The target was a thioesterase from Alphaproteobacteria, with this sequence: MTWNSGRRQVQGGAASAQTDGQSVHGQSMHDQPVHGQPVHDLHIPLRPGLDAVPAAPLNIHQATVLPEWIDYNGHLNMAYYVLMFDNATDRFFDLIDLGRDYVQRQNHSAFVLETHVTYQQEVALDDSLRFTFQLIDADEKRLHYYFEMFHATQNYLASTSEQIALHVDLDARSSVPFPEAMKQRIDCVLAAHASLPQPDGIGRSIGIRRRARPQR

The starting design was a 92-residue minibinder: MSEEERRREEERERDPHYQLLRVLARNILDLRDLARSTEDLEELEWIFRAIASNLALAAMVGEKYPEILDDIRETFEEARRRLEELRRARRQ

A model of the two together, with the target as the first chain:
Amino acid sequence: MTWNSGRRQVQGGAASAQTDGQSVHGQSMHDQPVHGQPVHDLHIPLRPGLDAVPAAPLNIHQATVLPEWIDYNGHLNMAYYVLMFDNATDRFFDLIDLGRDYVQRQNHSAFVLETHVTYQQEVALDDSLRFTFQLIDADEKRLHYYFEMFHATQNYLASTSEQIALHVDLDARSSVPFPEAMKQRIDCVLAAHASLPQPDGIGRSIGIRRRARPQR
Amino acid sequence: MSEEERRREEERERDPHYQLLRVLARNILDLRDLARSTEDLEELEWIFRAIASNLALAAMVGEKYPEILDDIRETFEEARRRLEELRRARRQ
Repeated sequence: MTWNSGRRQVQGGAASAQTDGQSVHGQSMHDQPVHGQPVHDLHIPLRPGLDAVPAAPLNIHQATVLPEWIDYNGHLNMAYYVLMFDNATDRFFDLIDLGRDYVQRQNHSAFVLETHVTYQQEVALDDSLRFTFQLIDADEKRLHYYFEMFHATQNYLASTSEQIALHVDLDARSSVPFPEAMKQRIDCVLAAHASLPQPDGIGRSIGIRRRARPQR
Repeated sequence: MSEEERRREEERERDPHYQLLRVLARNILDLRDLARSTEDLEELEWIFRAIASNLALAAMVGEKYPEILDDIRETFEEARRRLEELRRARRQ
């Protein structure tokens, strides 16, 4: 089948695309650890319902590195970092009712307009990964949010993704405000995360950073 | 039609590179449709950067699918021309 202009809906069987084979089921949240303890080493909380979003980065997604994602160095291909963050974004969209059912019912969606991805430490085949989520800001039609990807068992930060998304009406082909019910869900998440420190990487430009000469 | 062609299509549908390329191509086409209709220059500049970013990723995984890459490169050029057109109109 030759690809044409792409105006047509592309239907793809994803029957073999799921290699981790498992979906996350609803689970109770765990108590926060004692001061100074890595919270991610003890338990990875399953995604809570909206009324239980913690005042902490949300464990939103898990993945396992697949063989087809591996580059010539035996590490995760850069493009698949973005794919996994896109999957994590879908989990956030589900949380605020901006998921597939909404798109099908209303023909509205959200487009990611800008992504800033950092590659902190390498991951390899069969590594288990976990993703945390923090909502940074929102307005009437845009979402600004941040993910961190961790190696699930070694608990090191492997990658980050800062994103901005725009709510659109696919029929009118224009940006539009969120529906009131969805705006209320967004505001709940934003309120739950309001006291979190802004992540260090937010808003940083790419550049060569030179060390100031020591005065001593 | 042939059994060989059907088998190739099934293998393509299971290729993770193809699966990712489809997502990126759909994003680019949806963004192009928005770019055609928006009169907001700041929004159009963001849309253009989003198209460029998706195209860069598509190039990483689309080597085996050059027809798709060519289509989305044309989409990128359309968006670039639209942006220049709106910039020019705003300077008037």

All structures here were predicted, and each change in binding reflects a model's assessment of that variant's interface, not a measurement.

The first trial, E13D+R26F, was predicted to strengthen binding. In the binder's second helix, R26 had only grazed target Q9, whereas F26 lay against target W3, N4 and R7. The binder shifted, and its R22, L29 and D71 also reached W3. Position 13, in the first helix, made no steady contact before or after, so the new aromatic ring seemed the likelier contributor, though it was not tested alone. Both substitutions entered the working design.

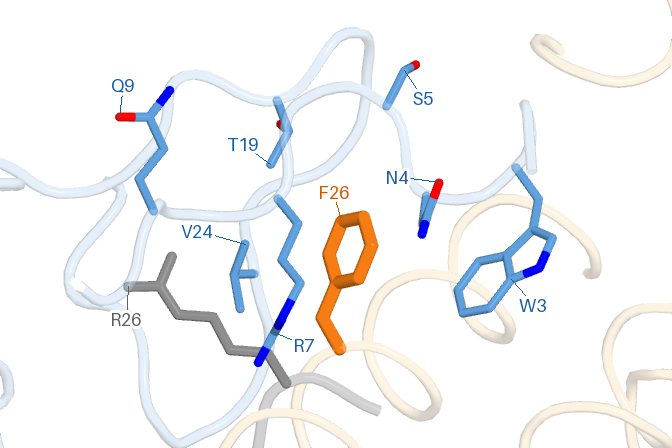
R26F is shown near target W3, N4, R7 and Q9, with the old side chain gray, the new one orange and target residues blue. Each close-up shows one of several predicted models, with close polar atoms joined by dashes; the text follows the consensus of the predictions, so the two can differ.

Next came V23K, which the calculation favored. The valine, in the second helix, had brushed target Q22. With the pose adjusted, the lysine rested against target T19 and L83 and formed a salt bridge with D86. Lysine plausibly suited this spot because its hydrocarbon stem can cover a leucine while its charged tip meets an acid. K23 was kept.

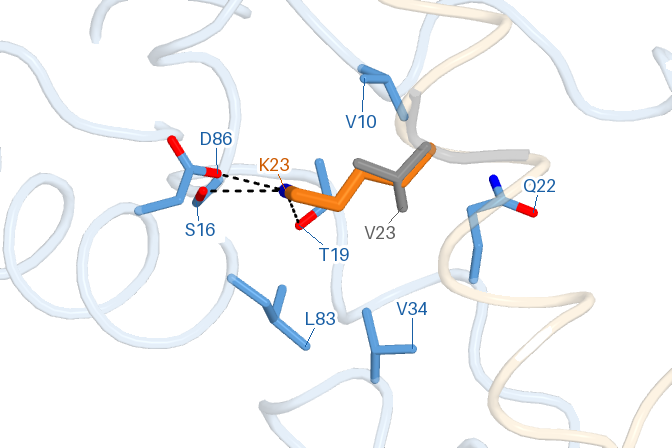
V23K is shown with target T19, Q22, L83 and D86.

Y18R+L34K was predicted to weaken binding greatly. Binder Y18 had hardly touched target W3, but L34 had nestled among target F111, V168, R173 and S174. The variant could not be placed reliably, leaving no new contacts to read. A positive charge in a partly hydrophobic site beside an arginine was a likely liability, although Y18R may have contributed.

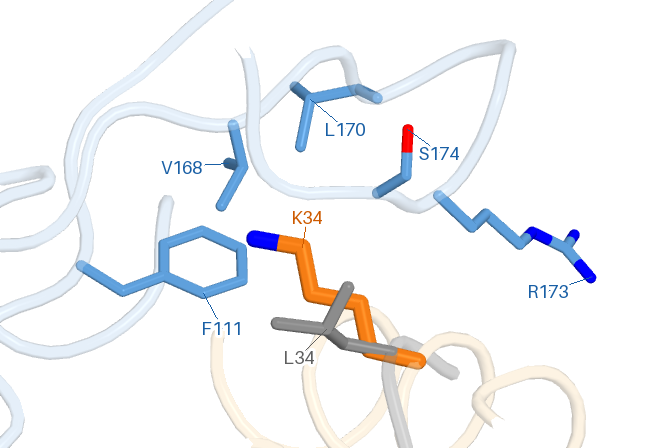
L34K is shown near target F111, V168 and R173, with the variant laid onto the earlier pose.

The calculation disfavored the fourth trial, K23V+N27A. Back as valine, binder position 23 touched target Q18 but gave up T19, L83 and the salt bridge to D86. A27 lost only the asparagine's faint contact with target A15. The result agreed with the earlier preference for lysine over valine.

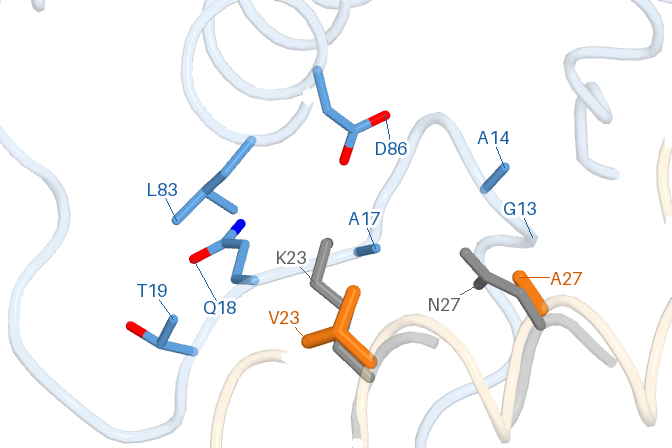
K23V+N27A is shown with target Q18, T19, L83 and D86.

With K23S+A50M, predicted binding weakened sharply. S23 had no steady partner, while M50, in the binder's third helix, kept the alanine's contact with target L113 and added V112. The shifted binder gained salt bridges from its D33 and R49 to target R173 and E114, respectively, yet these did not compensate. Losing the lysine, fitting a bulkier residue at position 50, or both could have been responsible.

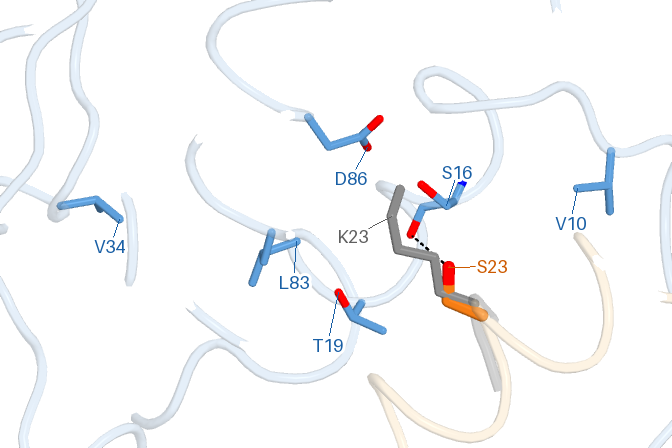
K23S is shown with target T19, L83 and D86.

V61N, a single substitution in the third helix, was strongly disfavored. The valine had only skimmed target N77, A79 and Y80, and the variant gave no dependable pose. A polar amide may have been ill suited beside alanine and tyrosine, but such light contacts did not explain so large an effect.

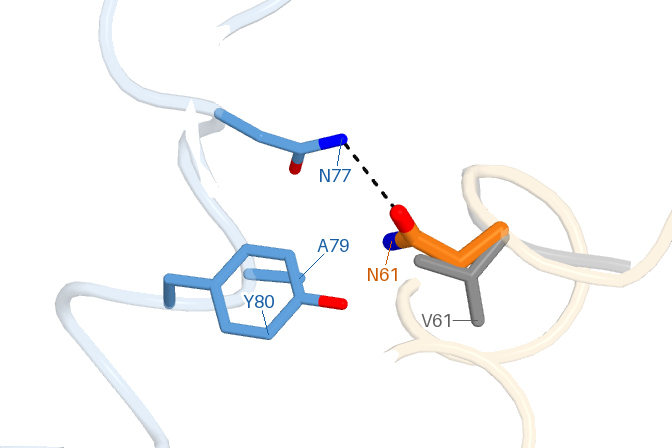
V61N is shown beside target N77, A79 and Y80.

The seventh trial, L20Y+S37N, was favored by the calculation. Binder Y20 preserved the leucine's packing against target A79, Y80 and L83 and added hydrogen bonds to the backbone of A79 and L83. N37, like the serine, touched target R173 and hydrogen-bonded to its backbone. As the pose moved, binder D33 gained a salt bridge to R173 and V61 settled against target Y80, while binder H17 and R22 lost hydrogen bonds involving backbone atoms. Tyrosine's combination of ring and hydroxyl offered a plausible explanation, but neither substitution was isolated. Both joined the working design.

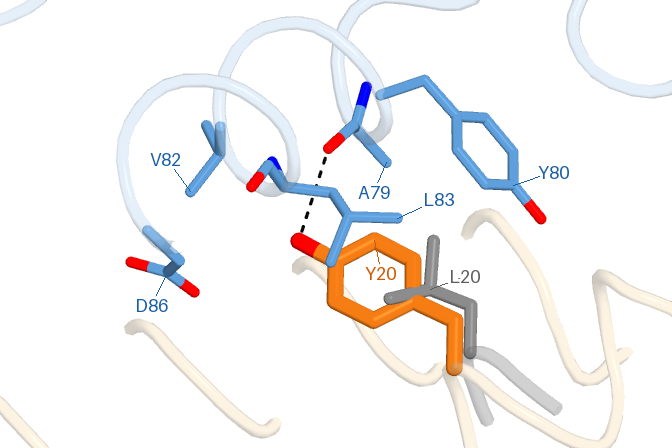
L20Y is shown with target A79, Y80 and L83.

M60V was predicted to weaken binding. Both side chains at this third-helix position lay against target A79, though the pose shifted. The contacts gave no clear cause; perhaps the short, branched valine fitted less easily than the flexible methionine.

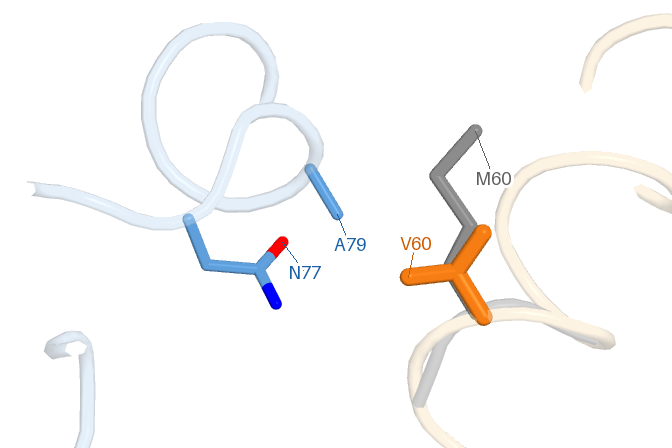
M60V is shown near target N77 and A79, with the old binder laid onto the new pose.

For Y20E+R49Y, the model predicted much weaker binding. Binder E20 retained only target L83, losing the tyrosine's backbone hydrogen bonds and its contact with A79 and Y80. In the altered pose, binder position 49 merely traded a glancing contact with target E114 for one with L113. The likelier problem was an acid replacing a ring on a largely hydrophobic patch.

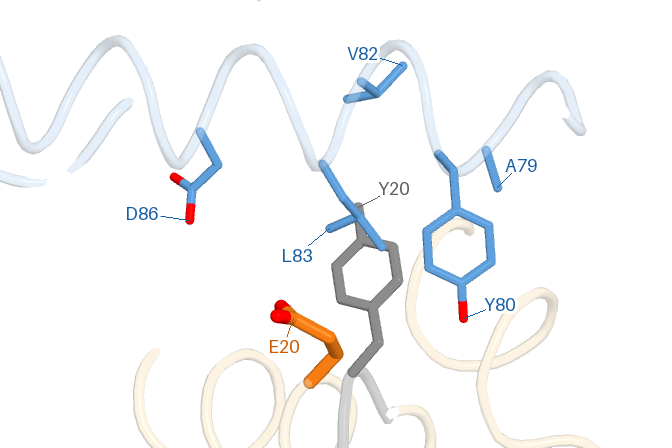
Y20E is shown with target A79, Y80, L83 and D86.

The calculation strongly disfavored H17F. The histidine, early in the second helix, had both leaned on target Y80 and hydrogen-bonded to it. Phenylalanine kept the packing but could not make that bond, and nearby binder Y20 lost its hold on target Y80 and its bond to the A79 backbone. A ring alone was apparently not enough here.

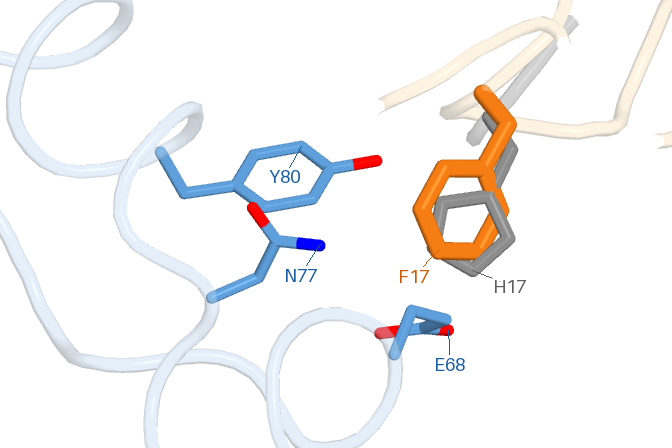
H17F is shown with target E68, N77 and Y80.

L34M left predicted binding essentially unchanged. The methionine met the same target residues, F111, V168, R173 and S174, while a shift in pose added some contacts elsewhere and removed others. The site seemed to accept either hydrophobic side chain, and the working design retained leucine.

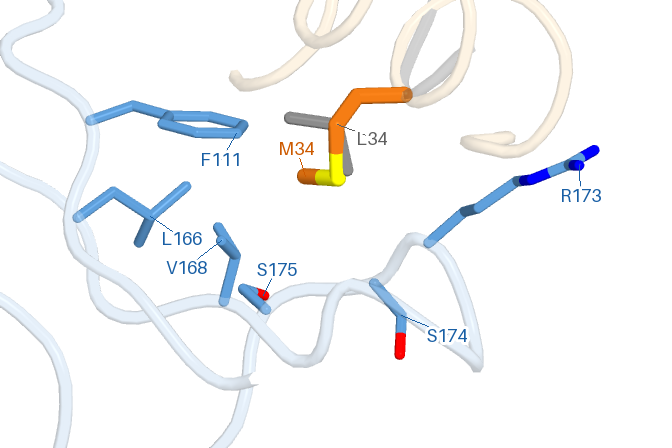
L34M is shown among target F111, V168, R173 and S174, with the old binder laid onto the new pose.

In the twelfth trial, H17I+D33G, predicted binding fell steeply. Binder I17 lost the hydrogen bond to target Y80 and scarcely reached it, while G33 had no side chain to pair with target R173. Binder Y20 also lost packing against target A79 and Y80. With polar links removed at two distant points on the second helix, the cost could not be assigned to either one.

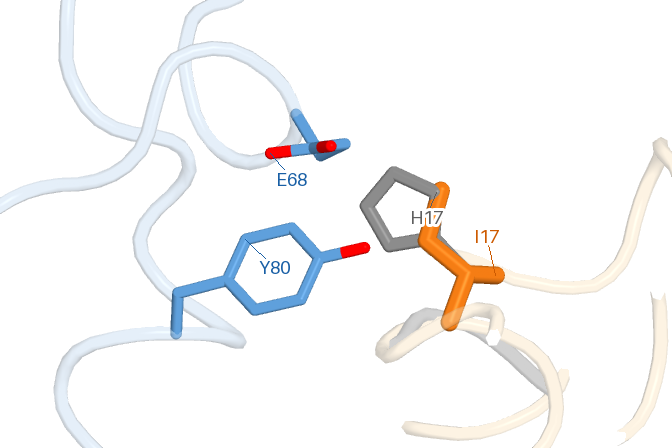
H17I is shown near target E68 and Y80, with the old binder laid onto the new pose.

H17K+M60S was disfavored. Binder K17 only brushed target E68 and Y80, neither forming a salt bridge nor reproducing the histidine's hydrogen bond. S60 sat loosely by target N77 and A79, where methionine had lain against A79. Either loss could have mattered, since both positions had already proved sensitive on their own.

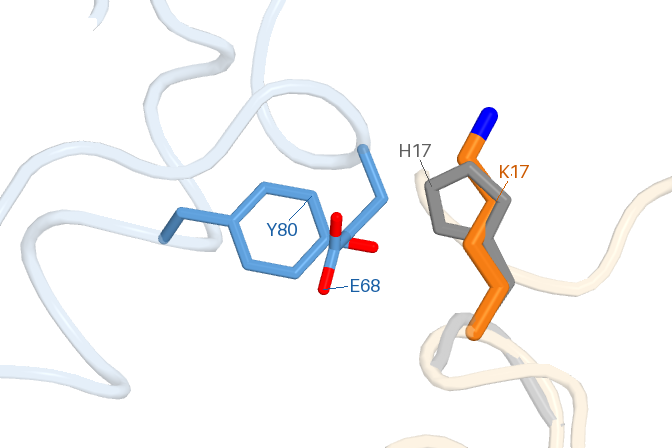
H17K is shown near target E68 and Y80, with the old binder laid onto the new pose.

L31Y+L57T was predicted to weaken binding. Binder Y31 stayed against target F111 and added a hydrogen bond to the V112 backbone. In the third helix, T57 kept target A79 but lost V82. The smaller, more polar threonine may have cost more than the new bond supplied, though the tyrosine could also have been unfavorable.

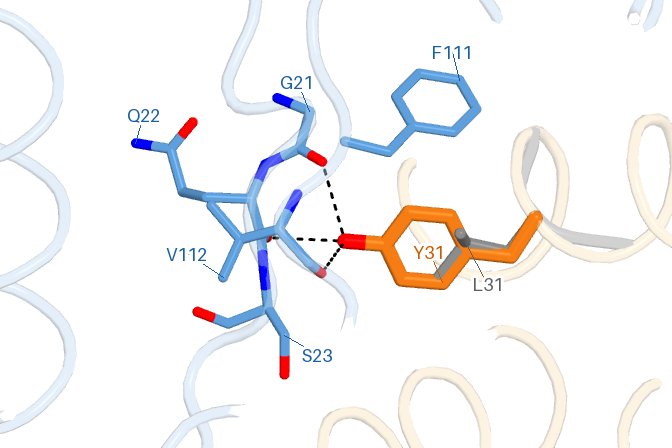
L31Y is shown with target F111 and V112, with the old binder laid onto the new pose.

The calculation disfavored K23F+N37V. In the working design, K23 by then only grazed target L83, D86, N87 and D90, and F23 made just a faint contact with D86. Binder V37 still touched target R173 but could not hydrogen-bond to its backbone, and binder D33 lost its salt bridge there. Both substitutions put nonpolar groups near charged target residues, a plausible reason for the decline.

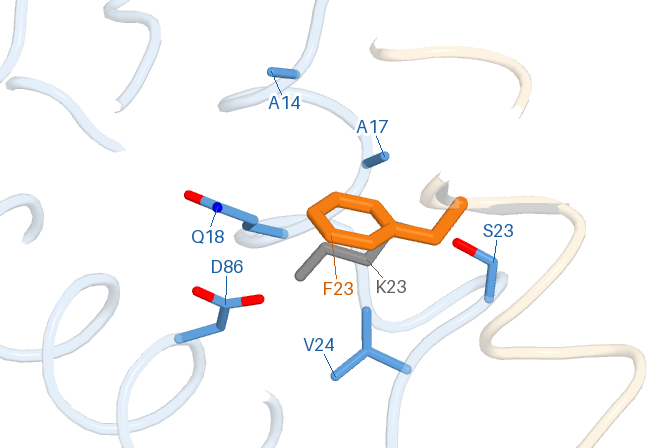
K23F is shown near target Q18 and D86, with the old binder laid onto the new pose.

P16K+D33E gave weaker predicted binding. Binder K16 lay against target E68 as proline had, and E33 preserved the salt bridge to target R173, so the direct contacts did not explain the result. The cost may have been indirect: binder N37 lost its hydrogen bond to R173, and binder W46 lost target R142 and exchanged its hydrogen bond with E114 for packing.

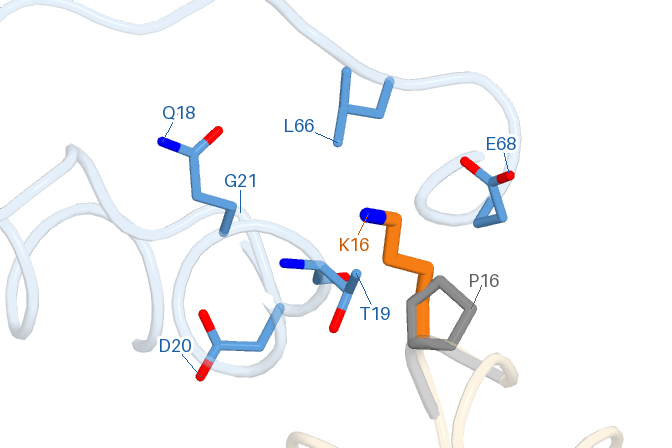
P16K is shown near target L66 and E68, with the old binder laid onto the new pose.

The best design overall was the one from the seventh trial, carrying E13D+L20Y+V23K+R26F+S37N. Its interface was modelled with confidence, and it was predicted to bind far more strongly than the start. Its sequence was: MSEEERRREEERDRDPHYQYLRKLAFNILDLRDLARNTEDLEELEWIFRAIASNLALAAMVGEKYPEILDDIRETFEEARRRLEELRRARRQ

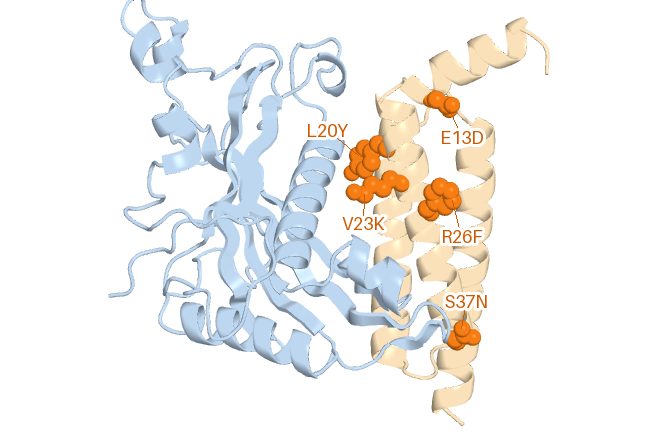
The final complex is shown with the target pale blue, the binder pale orange and the side chains that differ from the start as orange spheres.

Taken together, the predictions favored a binder whose second and third helices covered two regions of the target. At target A79, Y80, V82 and L83, they preferred side chains that could both pack and hydrogen-bond, histidine at binder position 17 and tyrosine at 20, supported by hydrophobic L57, M60 and V61. They also favored lysine at binder position 23, near target D86, although neither it nor F26 held a firm contact in the final pose.

Around target F111, V168 and R173, the favored binder offered L31 and leucine or methionine at 34, with D33 pairing with the arginine and N37 bonding to its backbone. Binder W46 and A50 covered target L113, and binder E43 paired with target K141, though positions 43 and 46 were never varied. Allowing for the many substitutions tested in pairs, the predictions argued against charges at binder positions 20 and 34, smaller or polar replacements at 57, 60 and 61, and giving up the hydrogen bonds to target Y80 and R173.